# Substitutions in a minibinder directed at an Actinomycetes peptidylprolyl isomerase

The target was a peptidylprolyl isomerase from an Actinomycetes bacterium, possibly a single domain of it.

Target sequence: MVGQKVGARILVSADVTEQQGTWILFVFDITDAQDIPTSASGTPVTPPAGLPVVTVVDGVPTITPPTGTPPTTLVSQVLIKGNGPVITSGQTVLMQYTGMIWASGKVFDSSWGGAPVEFPVGVGQVIPGFDEGLVGQTIGSRVLLVIPPEKGYGTDGNAQAGIAGTDTLIFVVDLLLAS

Starting minibinder: QYVRDVGVQAPDERGRLRLIKLRAYDLSGHRAVLDRLLDELRRRQFPSLDAAFAFIRAFVAAQ

This is the structural model for those sequences.
């Protein structure tokens, strides 16, 4: 019944080998359903001068490549202050983001144009700048992160993403839902 | 018992994109299969919840 999705229980089973009696059996309970916001929503915040400028282009937060030398410490600057719950360590957060290398202005990763992405926050499963910069923020917020190398990928960098060991990273992150 | 939570992205009957939270139980001792399945679900958006469960059934059958 479509109207009874929350509280439904679905069984999935298969005999996944050609050996008789070998089965996978999973059960799925639908425990909640929430609308996914398309982007951050809340009170705009004017950031201090000297940080990368973020504008919205066709609904997508877009980082203007900065000039000058990057900050040497982690910056976590709210651009939109959301009215949702405060993020605590261990929560999984649904987000949209764009990441840019400060020195080159190259966008090395973005979730925009696809599904929002879930990350556990505050537990060392993402780069330290994400953990430190997002714990304590509110759902609904847009947050500008400026992440020095030691809170990013460190002196090894990330060759697959084109990130050198001296690169400062910029992220703009929309915090959509948490669980 | 082995229990994990996952969100599945799919529109409701009105076309509004929803995060549908599932609590998944492994009753058969295939924890690694469940974990890989949940990782796949986290990376995807489905045209419906029915499509998500079609994907789940196909994934399990292919193990």
């Amino acid at each position: 019944m479509v109207g009874q999705k929350v509280g439904a229980r679905i069984l999935v089973s298969a005999d996944v080998t050609e050996q008789q009696g070998t089965w996978i059996l999973f059960v799925f309970d639908i425990t909640d359903a929430q609308d996914i916001p398309t982007s951050a929503s809340g009170t705009p915040v004017t950031p201090p001068a000297g940080l990368p400028v973020v504008t919205v282009v066709d609904g997508v937060p877009t980082i203007t490549p900065p000039t000058g030398t990057p900050p040497t410490t982690l910056v976590s600057q709210v651009l939109i202050k959301g009215n949702g719950p405060v993020i605590t360590s261990g929560q999984t957060v649904l987000m949209q983001y764009t990441g840019m290398i400060w020195a080159s202005g190259k966008v090395f990763d973005s979730s925009w144009g696809g599904a929002p992405v879930e990350f556990p926050v505050g537990v060392g499963q993402v780069i330290p700048g994400f953990d430190e910069g997002l714990v304590g923020q509110t759902i609904g917020s847009r947050v500008l992160l400026v992440i020095p190398p030691e809170k990013g990928y460190g002196t090894d960098g990330n060759a697959q993403a084109g990130i050198a060991g001296t690169d400062t990273l910029i992220f703009v992150v929309d915090l959509l839902l948490a669980s | 018992q082995y229990v994990r939570d996952v969100g599945v992205q799919a529109p409701d009957e009105r076309g509004r994109l929803r995060l549908i939270k599932l609590r998944a139980y492994d009753l058969s001792g295939h924890r690694a299969v469940l974990d890989r399945l949940l990782d796949e679900l986290r990376r995807r958006q489905f045209p419906s919840l029915d499509a998500a469960f079609a994907f789940i059934r196909a994934f399990v059958a292919a193990q």

All structures and outcomes described here came from computational prediction, and none was measured in an experiment.

1. The first variant carried glutamate in place of the binder's Leu27 and valine in place of its Ile56. The modelled interface was essentially unchanged, and the starting design remained the current lead. In the loop after the second strand, Glu27 kept the backbone hydrogen bond to the target's Leu25 but lost the contact with target Val27. In the second helix, the smaller Val56 still reached the target's Val12 and Phe28.

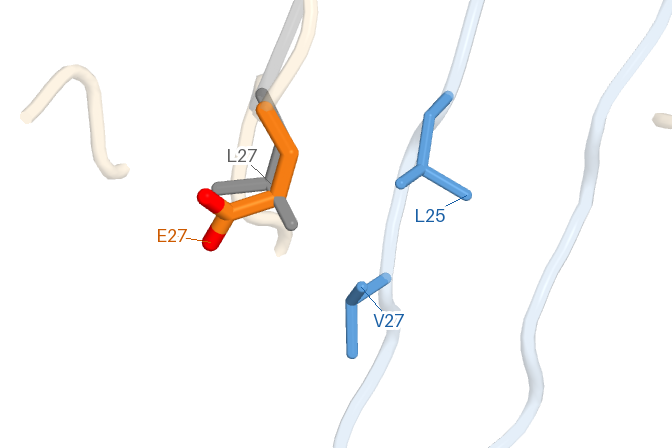
Glutamate in place of binder Leu27 beside target Leu25 and Val27, with the old side chain gray, the new one orange and target residues blue. Here and below, any dashes link polar atoms that lie close in one sampled model; the text counts only contacts that most of the models share.

2. Tyrosine in place of Ser28 and tryptophan in place of His30, both in the same binder loop, left the modelled interface about level, and neither was kept. Trp30 retained the histidine's contacts and spread onto the target's Val16, Gln20 and Thr22. Tyr28 lay against target Trp23 and Leu25 but gave up the serine's hydrogen bond to the Leu25 backbone. The extra aromatic surface brought no net benefit.

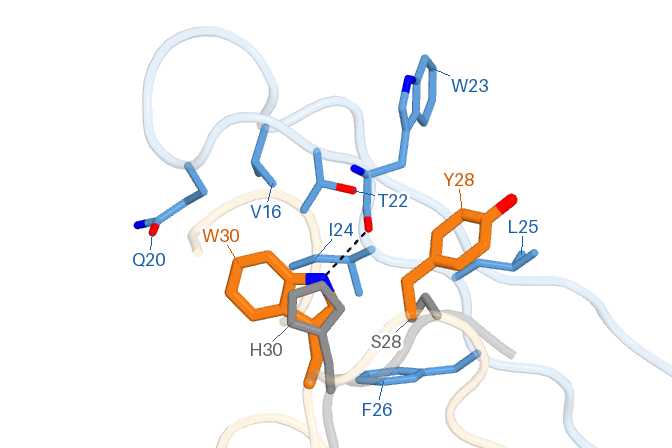
Tryptophan in place of binder His30 and tyrosine in place of Ser28, with target Val16, Gln20 and Thr22 through Phe26.

3. With tryptophan in place of the binder's Tyr25 and tyrosine in place of its Phe53, the modelled interface again held steady, so the current lead stood. Trp25, on the second strand, preserved the backbone pairing with target Val27 and also touched target Asp29. Tyr53, in the second helix, stayed on the target's Ile10 but left its Phe28. These aromatic exchanges were either individually minor or offset each other.

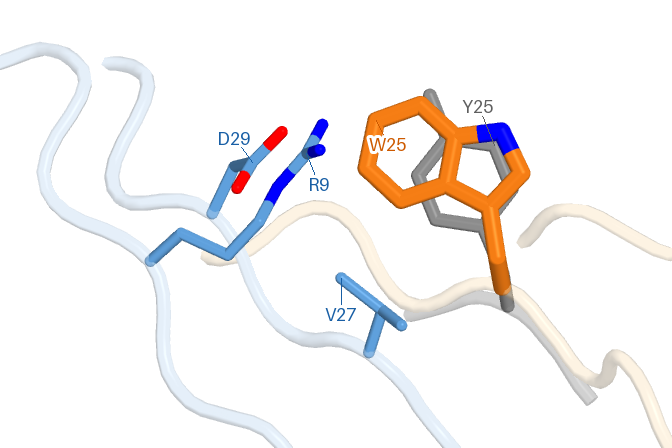
Tryptophan in place of binder Tyr25, with target Arg9, Val27 and Asp29.

4. Glutamine in place of Arg18 and arginine in place of Lys21, both on the binder's second strand, improved the modelled interface, and this variant became the current lead. Gln18 made a hydrogen bond to target Asp35 where the arginine had made a salt bridge. Arg21 kept the backbone pairing with the target's Thr31 and Asp32, while forming a salt bridge with its Glu118 and a hydrogen bond to its Ser179. The longer reach of the guanidinium group plausibly suited this acidic, polar patch, although the two substitutions were not tested separately.

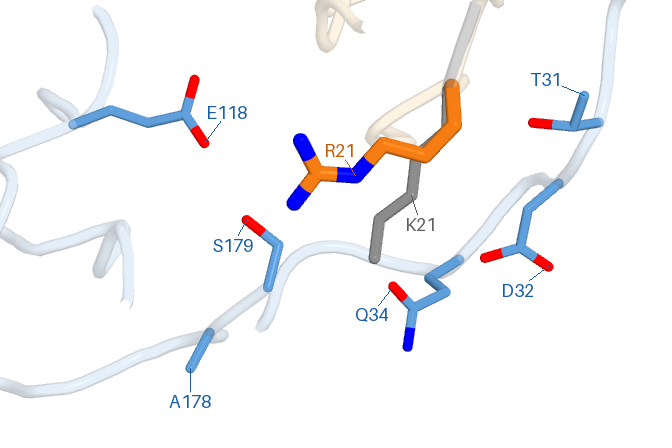
Arginine in place of binder Lys21, with target Thr31, Asp32, Gln34, Glu118 and Ser179.

5. The next variant had glutamate in place of Leu19, glutamine in place of Arg21 and asparagine in place of Arg23, all along that binder strand. The modelled interface deteriorated sharply, and the set was discarded. Backbone pairing survived at each position, but Glu19 brought a negative charge close to target Glu118, and Gln21 lost the bonds to that glutamate and to target Ser179. Asn23 added a contact with target Thr31. Removing positive charge and adding negative charge beside an acidic surface was the likely cause.

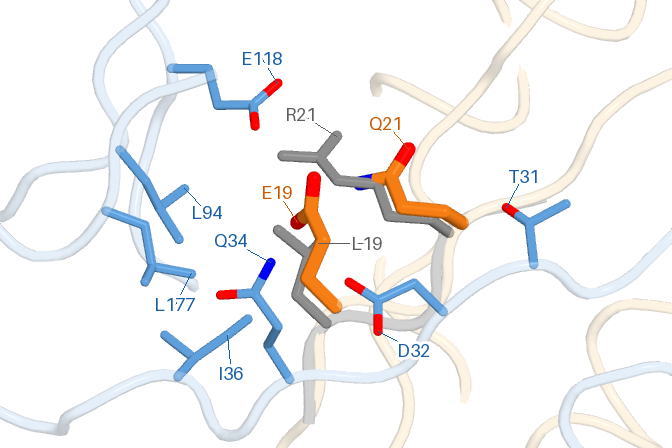
Glutamine in place of binder Arg21 and glutamate in place of Leu19, with target Asp32, Gln34, Ile36, Glu118 and Leu177.

6. Leucine in place of the binder's Ala24 and phenylalanine in place of its Gln45 caused the modelled interface to deteriorate, and both were dropped. Leu24, on the second strand, met target Phe28 just as the alanine had. Phe45, in the loop between the helices, likewise still touched target Ala115. The larger side chains found no new partners, and the contacts did not explain the decline.

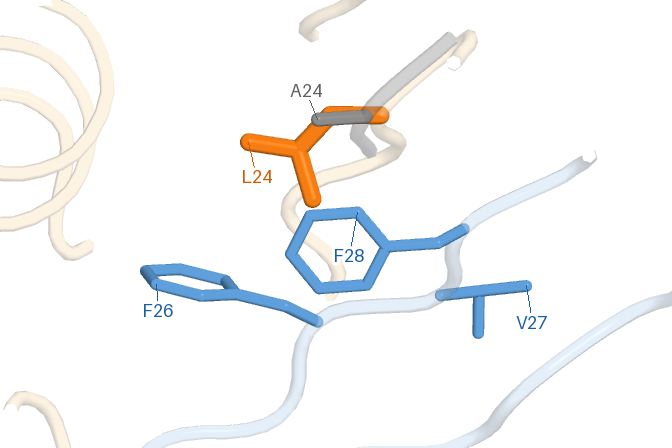
Leucine in place of binder Ala24, with target Phe26, Val27 and Phe28.

7. When the binder carried proline in place of Gln9 and arginine in place of His30, the modelled interface deteriorated, and the current lead was retained. On the first strand, Gln9 had rested on target Ile36 and hydrogen-bonded to the backbone of target Pro116. Proline, which has no hydrogen-bond donor and fits poorly in strands, only grazed Ile36. Arg30 stayed on the target's Ile24 and Phe26 and gained a hydrogen bond to its Trp23 backbone, making the proline the more probable culprit.

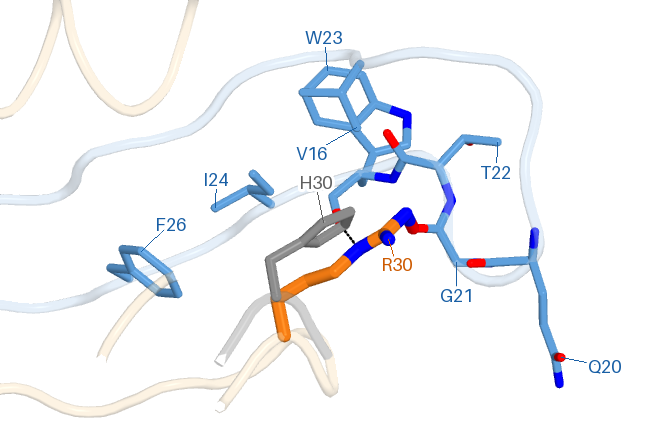
Arginine in place of binder His30, with target Thr22, Trp23, Ile24 and Phe26.

8. Phenylalanine in place of the binder's Gln18 was combined with glutamate in place of its Phe53. The modelled interface deteriorated, and neither was carried forward. Phe18 covered more of the target, including Val2 and Ala33, but could not hydrogen-bond to Asp35. Glu53 lost contact with target Phe28 and set a carboxylate against the hydrophobic target Ile10. Either mismatch in polarity could have been responsible.

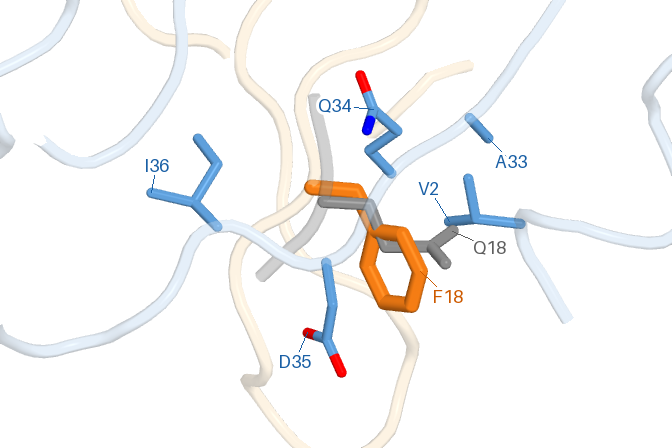
Phenylalanine in place of binder Gln18, with target Val2 and Ala33 through Ile36.

9. This variant placed asparagine at the binder's Asp12, phenylalanine at its Leu17 and methionine at its Gln45, and the modelled interface deteriorated. The current lead was unchanged. Asn12, on the first strand, removed a like-charge approach to target Asp35 but made little contact of its own. Phe17 kept the second strand's backbone pairing with target Ile36 while losing the leucine's packing against it, and Met45 still touched target Ala115. Any electrostatic relief was apparently outweighed, though the source of the cost was unclear.

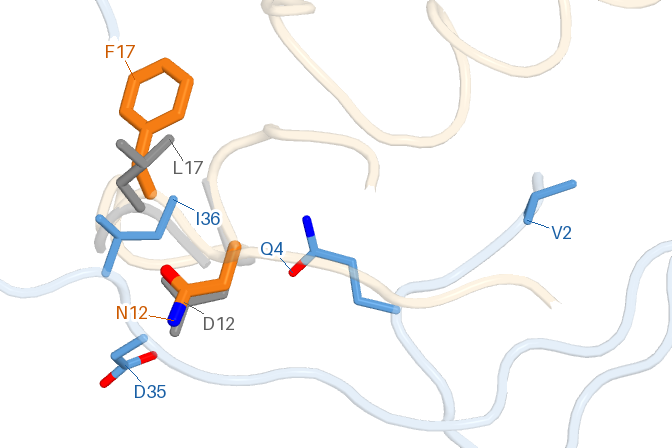
Phenylalanine in place of binder Leu17 and asparagine in place of Asp12, with target Gln4, Asp35 and Ile36.

10. With arginine in place of Leu17, tyrosine in place of Leu19 and methionine in place of His30 in the binder, the modelled interface improved, giving a new current lead. Tyr19 kept the leucine's contacts with target Ile36 and Leu177, extended to target Leu94 and Ser179, and hydrogen-bonded to target Glu118. A ring tipped with a hydroxyl seemed well matched to this hydrophobic site with a polar rim. Arg17 retained only the backbone pairing with Ile36, and Met30 reproduced the histidine's packing. Tyr19 was thus the likeliest contributor, although it was not isolated.

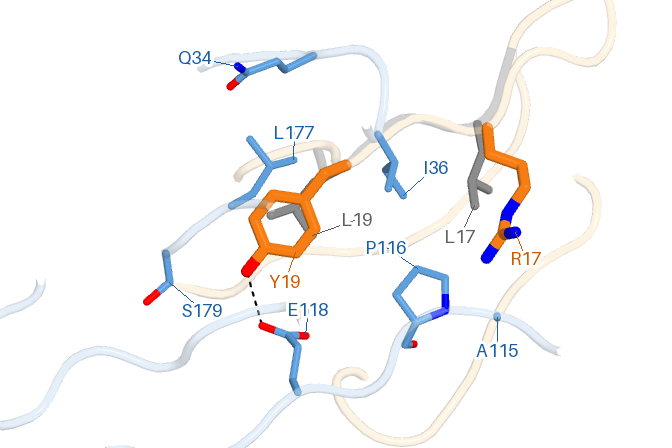
Tyrosine in place of binder Leu19 and arginine in place of Leu17, with target Gln34, Ile36, Glu118, Leu177 and Ser179.

11. Tyrosine in place of the binder's Gln18, histidine in place of its Tyr25 and tyrosine in place of its Asp26 made the modelled interface deteriorate, and all were set aside. His25 added a hydrogen bond to target Asp29, and Tyr26 lay on target Phe26 as the aspartate had. Like the earlier phenylalanine, Tyr18 gained contact with target Val2 and Ala33 but lost the hydrogen bond to Asp35. The repetition suggested that this bond mattered more than added surface.

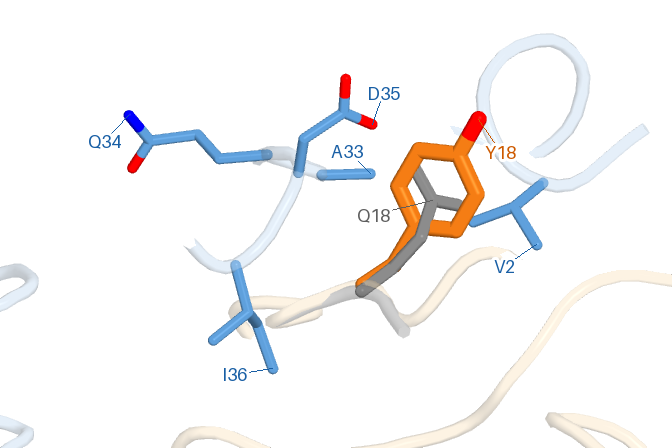
Tyrosine in place of binder Gln18, with target Val2 and Ala33 through Ile36.

12. The binder next received tryptophan in place of Gln9, lysine in place of Arg16 and tyrosine in place of Leu37. A large deterioration of the modelled interface followed, and the current lead stood. Trp9 lay against the target's Ile36, Ala115 and Pro116 but lacked the hydrogen bond to the Pro116 backbone. Lys16, on the second strand, touched target Asp35 without the arginine's salt bridge. In the first helix, Tyr37 lost the leucine's contact with target Phe26. Each substitution removed an interaction, so the cost may have been shared.

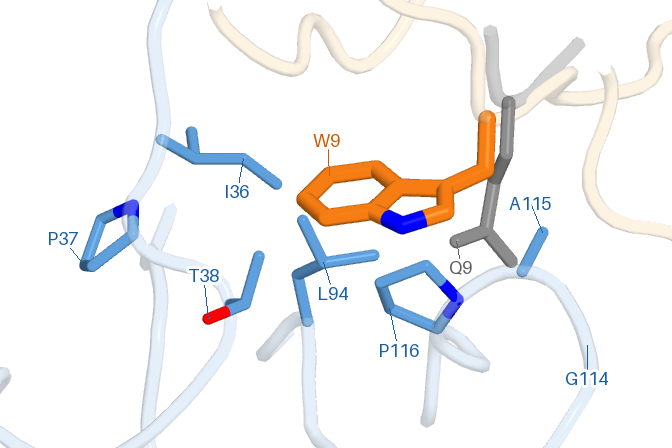
Tryptophan in place of binder Gln9, with target Ile36, Leu94, Ala115 and Pro116.

13. Proline in place of Leu27 and arginine in place of Met30, both in the binder's loop, improved the modelled interface, and the variant became the current lead. Pro27 still rested on the target's Leu25 and Val27, though without the backbone hydrogen bond, and Arg30 met target Ile24 and Phe26 as methionine had. Farther away, binder Gln9 reached target Leu94 and binder Tyr19 gained a hydrogen bond to target Ser179. Proline may have stiffened the loop, but the local contacts did not account for the gain.

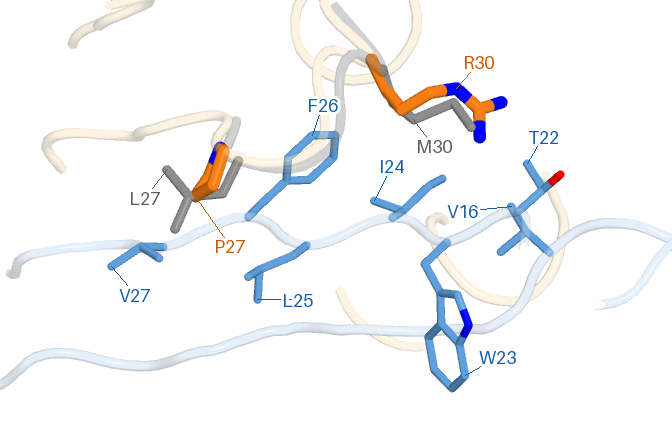
Arginine in place of binder Met30 and proline in place of Leu27, with target Ile24 through Val27.

14. Alanine in place of the binder's Gln18, together with glycine in place of its Ala24, led the modelled interface to deteriorate, and neither was kept. Ala18 lost the glutamine's hydrogen bonds, which in the current lead went to target Lys5 and Asp35. Gly24 scarcely reached target Phe28, and its flexibility may also have loosened the strand.

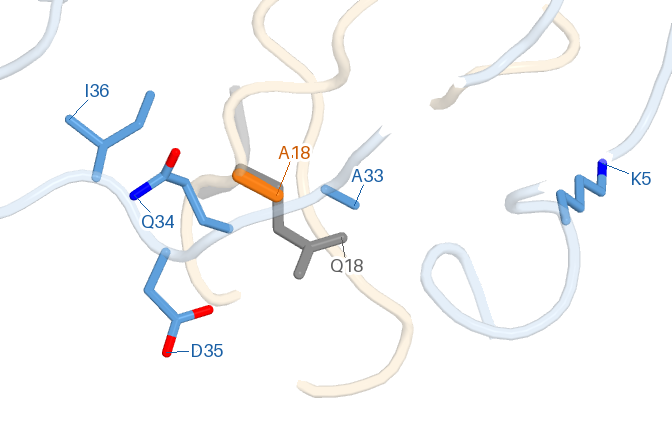
Alanine in place of binder Gln18, with target Lys5, Gln34, Asp35 and Ile36.

15. Leucine in place of both Arg17 and Tyr19 restored the binder's original residues there. The modelled interface deteriorated greatly, and the current lead was retained. Leu17 regained its packing against target Ile36, but Leu19 lost contact with target Leu94 and Ala178, along with the hydrogen bonds to target Glu118 and Ser179. This reversal established the predicted value of the pair, with the contacts pointing mainly to the tyrosine.

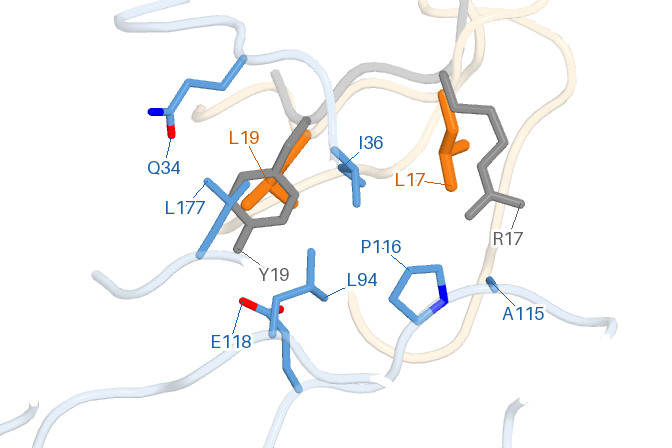
Leucine in place of binder Tyr19 and Arg17, with target Gln34, Ile36, Leu94, Glu118 and Leu177.

The best design overall was variant 13, whose modelled interface was confidently predicted and greatly improved over the start. It carried Arg17, Gln18, Tyr19, Arg21, Pro27 and Arg30 in place of the original residues.

Final minibinder: QYVRDVGVQAPDERGRRQYIRLRAYDPSGRRAVLDRLLDELRRRQFPSLDAAFAFIRAFVAAQ

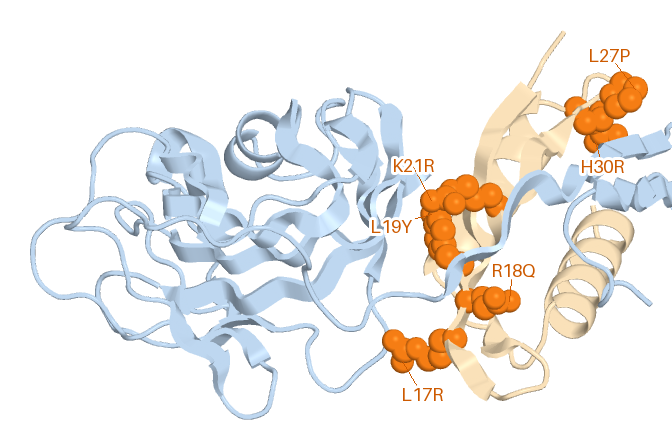
The final complex, with the target pale blue, the binder pale orange and the side chains that differ from the start as orange spheres.

For this target, the predictions favor a binder strand, residues 17 to 25, paired backbone to backbone with the target from Ile36 to Val27. Along it they favor tyrosine at position 19, spanning the target's Ile36, Leu94 and Leu177 and bonding to its Glu118, with arginine at 17 alongside. They also favor arginine at 16 and 21 near the target's acidic residues, glutamine at 18 for target Asp35, and alanine at 24 against target Phe28. Beyond the strand, the preferred arrangement has Gln9 bonding to the target's Pro116 backbone, Pro27 with Arg30 in the loop, and hydrophobic helix residues such as Leu37 and Phe53 covering the target's Phe26, Phe28 and Ile10. They disfavor negative charge near target Glu118, loss of the polar bonds at binder positions 9, 16, 18 and 21, and bulk added at the expense of a hydrogen bond. Because substitutions were always made in groups, each single-position preference remains an inference.